Side-chain changes in a minibinder for a bacterial cupin

The target is a bacterial cupin, a member of a protein family built around a small barrel of beta strands. The site is a largely hydrophobic stretch of those strands, bordered by loops and a short helical segment.

Target sequence: MDHDPLTAPIAGIETQDFVGAKIDSLAVGDARVKRMILPVGSRWSKGVKPIVGTEFCEHAHVGFLARGRFAGTYADGDTFDYQAPAIIAVDAGHDSWVEGDEEVVLIQFDFETETLERLGLTQRKRG

Starting binder, 65 residues: MDKEIFKKLYERLKKGGFFDEFDKEMVELLEKYQKGAENEEDLLEIIVLFRKFILKVAEKKAKKQ

Here is the predicted structure of the unmutated complex.
Amino acid sequence: MDHDPLTAPIAGIETQDFVGAKIDSLAVGDARVKRMILPVGSRWSKGVKPIVGTEFCEHAHVGFLARGRFAGTYADGDTFDYQAPAIIAVDAGHDSWVEGDEEVVLIQFDFETETLERLGLTQRKRG
Amino acid sequence: MDKEIFKKLYERLKKGGFFDEFDKEMVELLEKYQKGAENEEDLLEIIVLFRKFILKVAEKKAKKQ
């Protein structure tokens, strides 16, 4: 059993393995909270793009970077580069990757019917 | 630390009922950190509180199944 409190299994939670990433998901209130564990070397355009077929990731990320360094670039050339611990706000239309030699652990919140712009959580290049 | 983004996220979660099953003590502690968070250590404690909450909700749902 993994003793690491950030990555330890959570009983009763929906879990997916997707291109080497582990994604745990739980509905709470009107939000969905997700834990994403991204291995070293992960990059959306390498692993996910061939499956989903879009030019960029269409999912926004708002929440916490609990471990690692999460970096990326937007379609317009702007970049982001977060180092844990950080609050992250990454809007749709990006490529992203795990930077360095440590896995990324994200705890993020999805609001199914709203964008980050509508929520007033507009993207910043560094958190 | 971006306090403004955290404040907006916190308020949006609250509006949507996210904290309805939190203990009052946990909510008060989180509000203290939200208002006074200045550094990485404070942010880590906020993350720990959210993780503890997620564990409790997941366990509760598992027992009802």

The binder meets the site with its first and third helices and a loop. Helix 1 lies across target Ile87, Phe109 and Phe111, while helix 3 runs from target Pro85 past Phe64 toward Leu26. All structures and binding outcomes here are computed, not measured. Each mutant is compared with its parent, the best design up to that point.

1. M1L in the binder is predicted to be on par with the parent. Met1 rests against target Ile87, whereas leucine finds no lasting partner. That contact at the tip of the chain seems to matter little, and the parent stays.

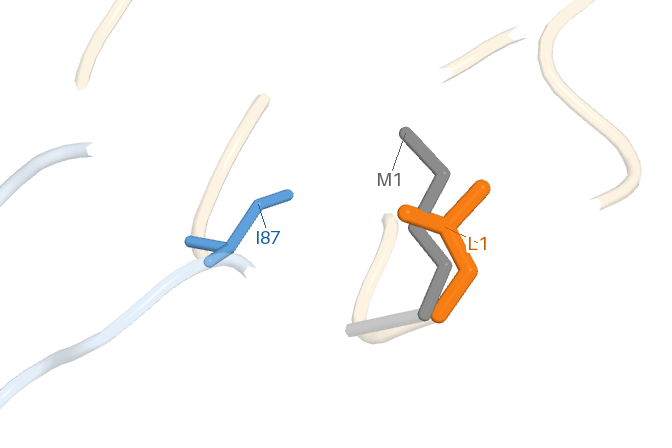
M1L beside target Ile87, with the old side chain in gray, the new one in orange and the target in blue. These views use one predicted model apiece and draw its polar contacts as dashes; the discussion ignores those that don't recur across predictions.

2. In the model, R12Q/L13K/I46A appears to compromise binding severely. In the parent, Arg12 forms salt bridges with target Asp30 and Glu114, Leu13 sits on target Phe109 and Phe111, and Ile46 touches target Phe64. The mutant cannot be placed reliably and is dropped. Removing charge pairs and pushing lysine against aromatic rings could both be costly, but the effects cannot be separated.

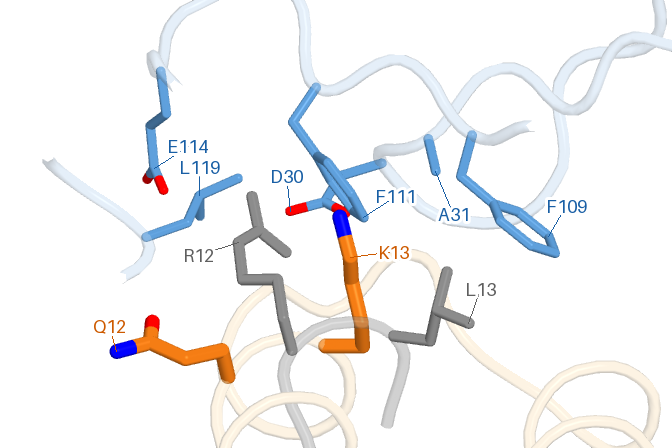
R12Q and L13K, overlaid on the parent's pose, near target Asp30, Phe109, Phe111 and Glu114.

3. Predicted affinity after R51L/L55Q improves. Arg51 hydrogen-bonds to the backbone of target Pro5 but lies close to the like charge of target Arg35. Leucine instead nestles against target Leu6 and Ile107, while position 55 touches target Ile10 before and after. Trading repulsion for hydrophobic contact is a plausible explanation, though neither mutation is tested alone. Both carry forward.

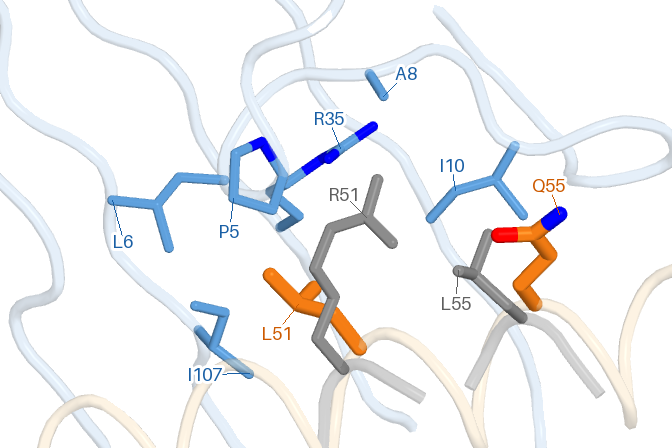
R51L and L55Q with target Pro5, Leu6, Ile10, Arg35 and Ile107.

4. L51F/A58E is expected to bind far more poorly than the parent. Before the change, Leu51 contacts target Leu6 and Ile107, and Ala58 contacts target Ile13 and Leu26. Afterward, no dependable binding arrangement emerges. The ring may be too bulky, or the glutamate ill suited to nonpolar neighbors. Neither is kept.

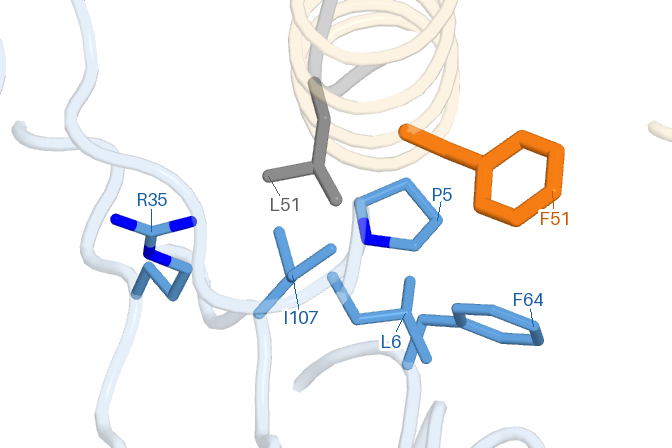
L51F among target Leu6, Arg35, Phe64 and Ile107.

5. By prediction, F6Y/F18Y weakens binding. Tyr6 keeps the contacts with target Phe64 and Ile87. Tyr18 gains a hydrogen bond to the backbone of target Val28 but loses touch with target Phe109. The added hydroxyls may cost more to bury than they repay, and both phenylalanines stay.

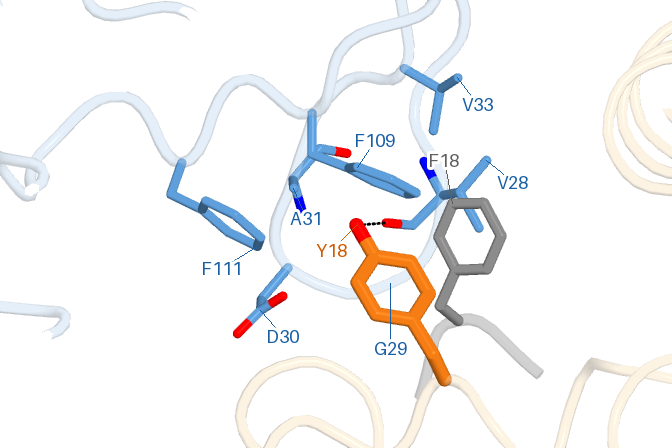
F18Y near target Val28, Val33 and Phe109.

6. Computed affinity after I5K is essentially unchanged. Like isoleucine, lysine leans on target Ile87 and Leu121, and it exchanges target Ala89 for Gln123. Its long hydrocarbon stem probably stands in for the old side chain. The parent is retained.

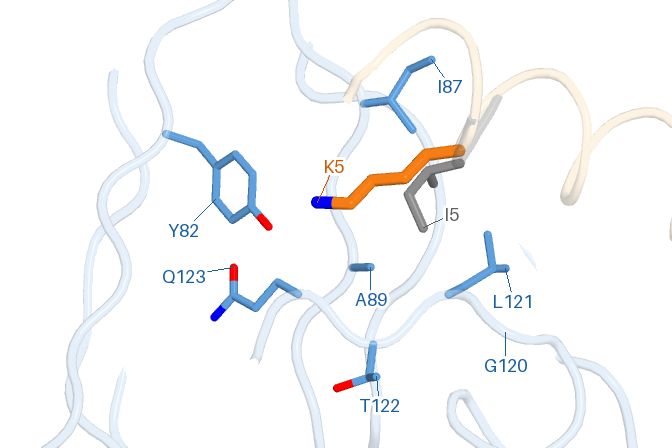
I5K with target Ile87, Ala89, Leu121 and Gln123.

7. G16A is predicted to bind about as well as the parent. The backbone hydrogen bond to target Asp30 survives, and the new methyl group touches that residue, but binder Arg12 loses its salt bridge to it. Gain and loss may cancel, and glycine stays.

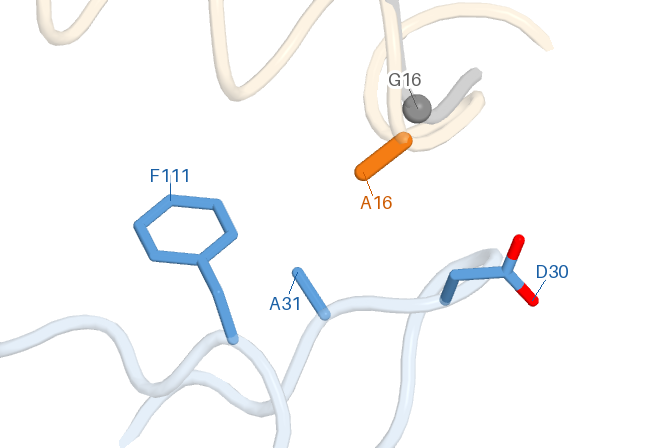
G16A beside target Asp30, Ala31 and Phe111.

8. In the model, I5W appears to be neutral. Tryptophan reaches farther than isoleucine, to target Val62 and Gly63, and hydrogen-bonds to the backbone of target Leu121. However, binder Leu9 loses target Val62, and binder Phe50 loses target Phe64. The large ring seems to redistribute the packing, and it is not adopted.

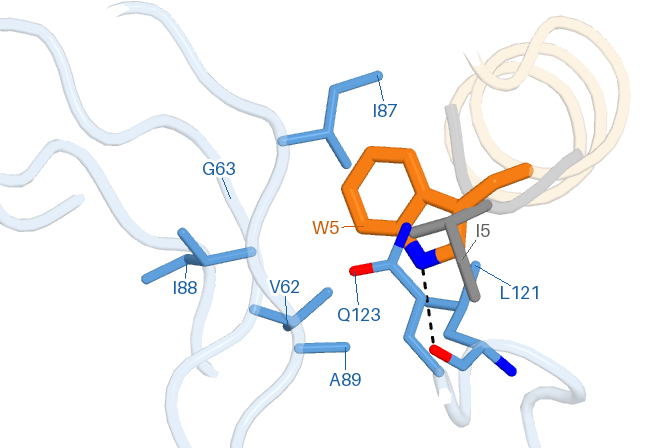
I5W among target Val62, Gly63, Ile87 and Leu121.

9. Predicted affinity after E40I stays about the same. Either side chain rests on target Pro85, so the extra hydrophobicity finds no new partner. The parent keeps Glu40.

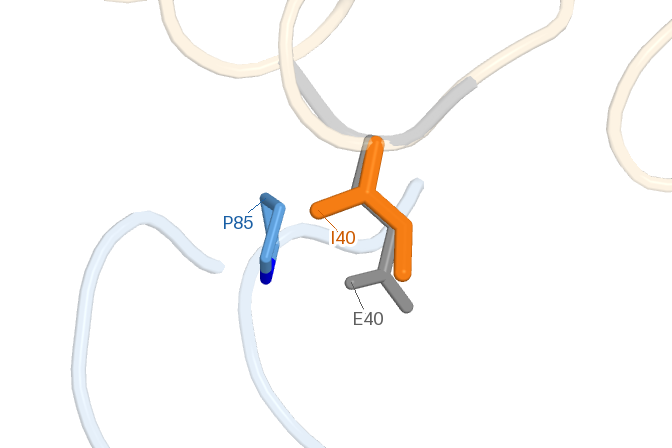
E40I next to target Pro85.

10. F18R/E40P/I47K is expected to be a far poorer binder than the parent. Phe18 normally covers target Val28 and Phe109, and Ile47 covers target Phe64 and Ala66. The mutant has no trustworthy pose and is discarded. Charges on these nonpolar patches are likely suspects, although proline could also disturb helix 3.

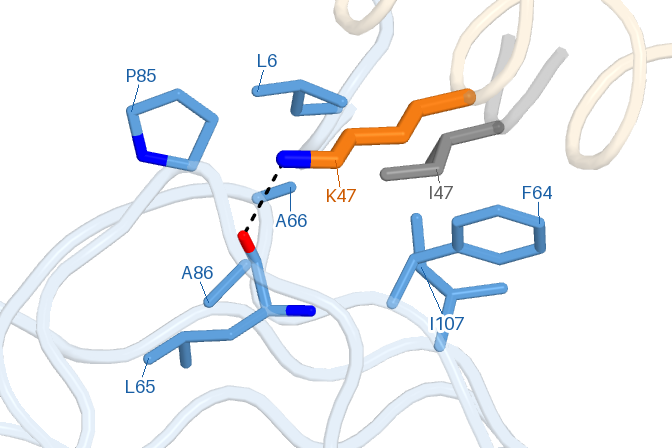
I47K with target Phe64, Ala66 and Pro85.

11. As modelled, F18L/F50W has little effect on binding. Leu18 still meets target Val28 and Phe109, and Trp50 still meets target Phe64 and Phe109. These positions seem to tolerate a joint change of size that keeps them hydrophobic. The parent stands.

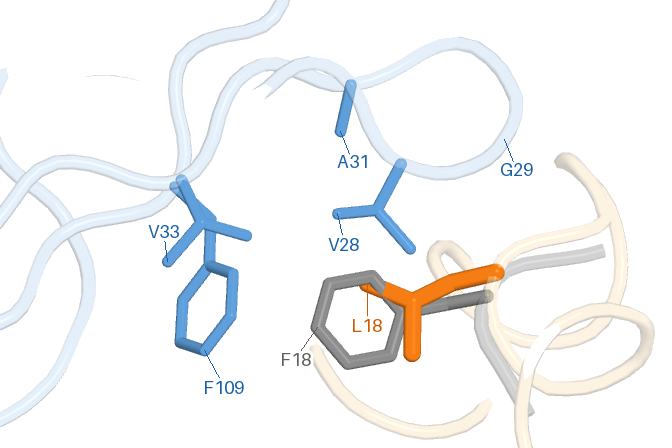
F18L near target Val28, Val33 and Phe109.

12. Computed affinity after E4D/F6E/I47F is about level with the parent's. Position 4 makes no stable contact in either form. Glu6 keeps target Ile87 but gives up target Phe64, while Phe47 spreads beyond isoleucine's footprint onto target Leu65, Pro85, Ala86 and Ile87. A gain at one position may mask a loss at the other. None is carried forward.

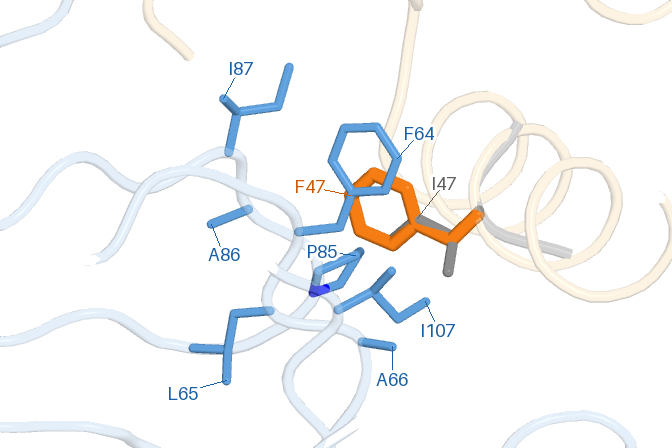
I47F with target Phe64, Leu65, Ala66, Pro85, Ala86 and Ile87.

13. I54Y is predicted to make a better binder than the parent. Isoleucine touches target Val33, and tyrosine keeps that contact while extending to target Ile10, Ile13 and Leu26. Binder Glu21 also gains a hydrogen bond to the backbone of target Gly29. Broader coverage of nonpolar surface may explain the gain, and this mutant becomes the parent.

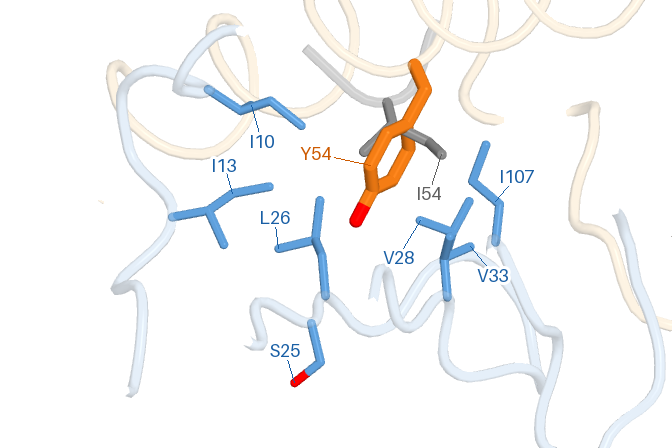
I54Y among target Ile10, Ile13, Leu26 and Val33.

14. In the model, I46F appears to boost binding. Ile46 has no persistent target contact in this parent, whereas phenylalanine reaches target Phe64, which binder Leu9 now touches too. The longer aromatic side chain probably helps enclose the target's ring. Phe46 carries forward.

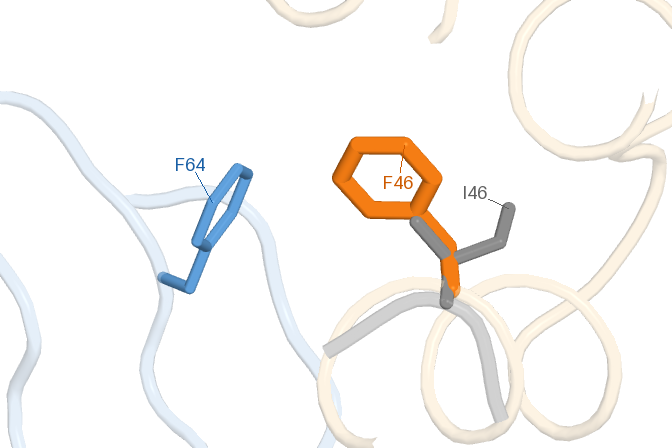
I46F beside target Phe64.

15. Predicted affinity after I5K/L9Y/Y54I improves. Leu9 contacts target Val62, Phe64, Phe109 and Phe111. Tyrosine keeps Val62, shifts onto target Gly63, Ile87 and Leu119, and hydrogen-bonds to the backbone of target Ile88. Lys5 lies against target Ile87 and Ala89, while the restored Ile54 only grazes the patch that Tyr54 covered. Since I5K alone is neutral and Tyr54 is favored in an earlier parent, Tyr9 is a plausible contributor, but no mutant isolates it. All three mutations are kept.

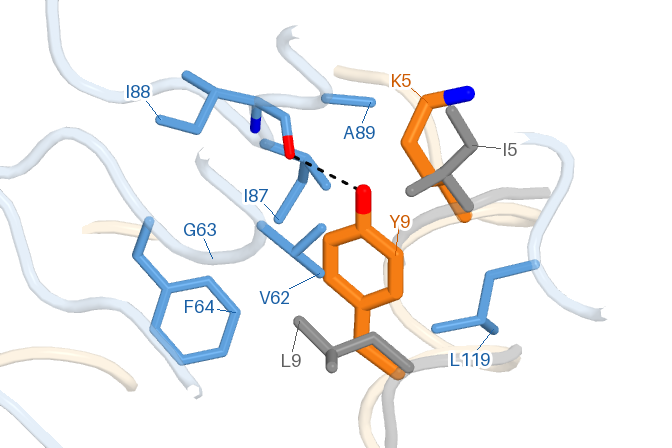
L9Y and I5K with target Val62, Ile87, Ile88, Ala89 and Leu119.

16. L44V/F46V is expected to bind much more weakly than the parent. Val44 holds target Pro85 but no longer reaches target Leu6, while Val46 still touches target Phe64. Farther away, binder Lys5 and Tyr9 both lose target Ile87, and new polar contacts form with target Tyr82 and Asp91. The short valines, which also suit helices poorly, may underfill the interface and let the binder shift. The mutant is set aside.

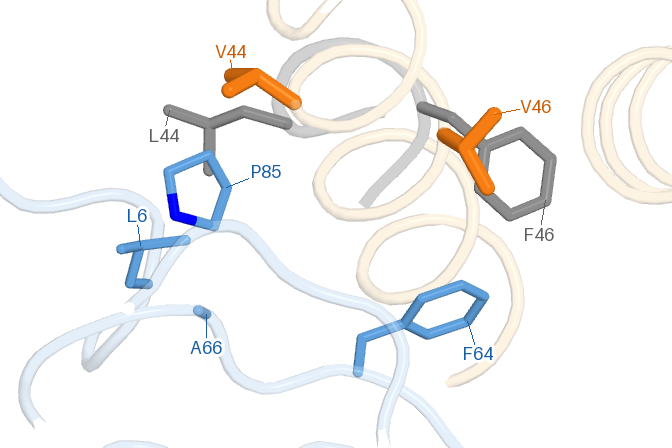
L44V and F46V near target Leu6, Phe64, Ala66 and Pro85.

The best design overall is mutant 15, which differs from the start by I5K/L9Y/I46F/R51L/L55Q. It is predicted to bind far better than the starting binder, and its interface is modelled with confidence.

Final sequence: MDKEKFKKYYERLKKGGFFDEFDKEMVELLEKYQKGAENEEDLLEFIVLFLKFIQKVAEKKAKKQ

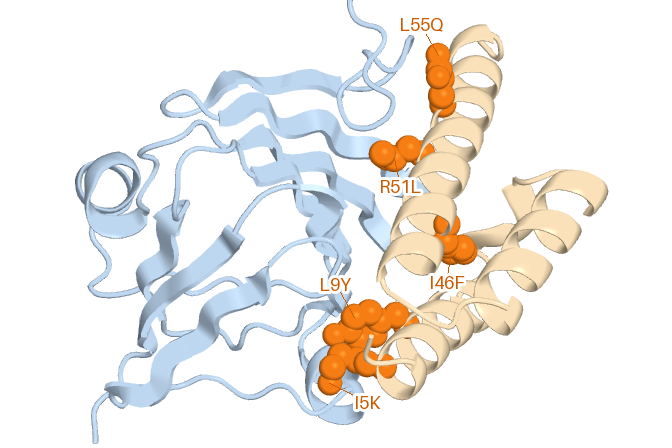
The final complex, with the target in pale blue, the binder in pale orange and side chains that differ from the start as orange spheres.

For this target, the predictions favor a well-filled hydrophobic face over its Phe64, Ile87 and Phe109. Binder Phe6, Leu13, Phe18, Leu43, Phe46, Ile47 and Phe50 supply that face, with the most direct evidence for an aromatic ring at 46. Leucines at binder positions 44 and 51 extend it to target Leu6. Tyrosine at 54 helps in one background, although the best design does without it.

The favored polar groups have specific partners: binder Tyr9 bonds to the backbone of target Ile88, and binder Arg12 pairs with target Asp30 and, in the final complex, Glu112. Binder positions 1, 5 and 40 tolerate the substitutions tried, and 16 accepts alanine.

The warnings come from combined mutations, so they are less certain position by position. The predictions disfavor designs with a positive charge at binder position 51 near target Arg35, charges at 13, 18, 47 or 58, paired tyrosines at 6 and 18, or valines at 44 and 46. Phenylalanine at 51, proline at 40 and the loss of Arg12 also appear only in mutants predicted to fare far worse.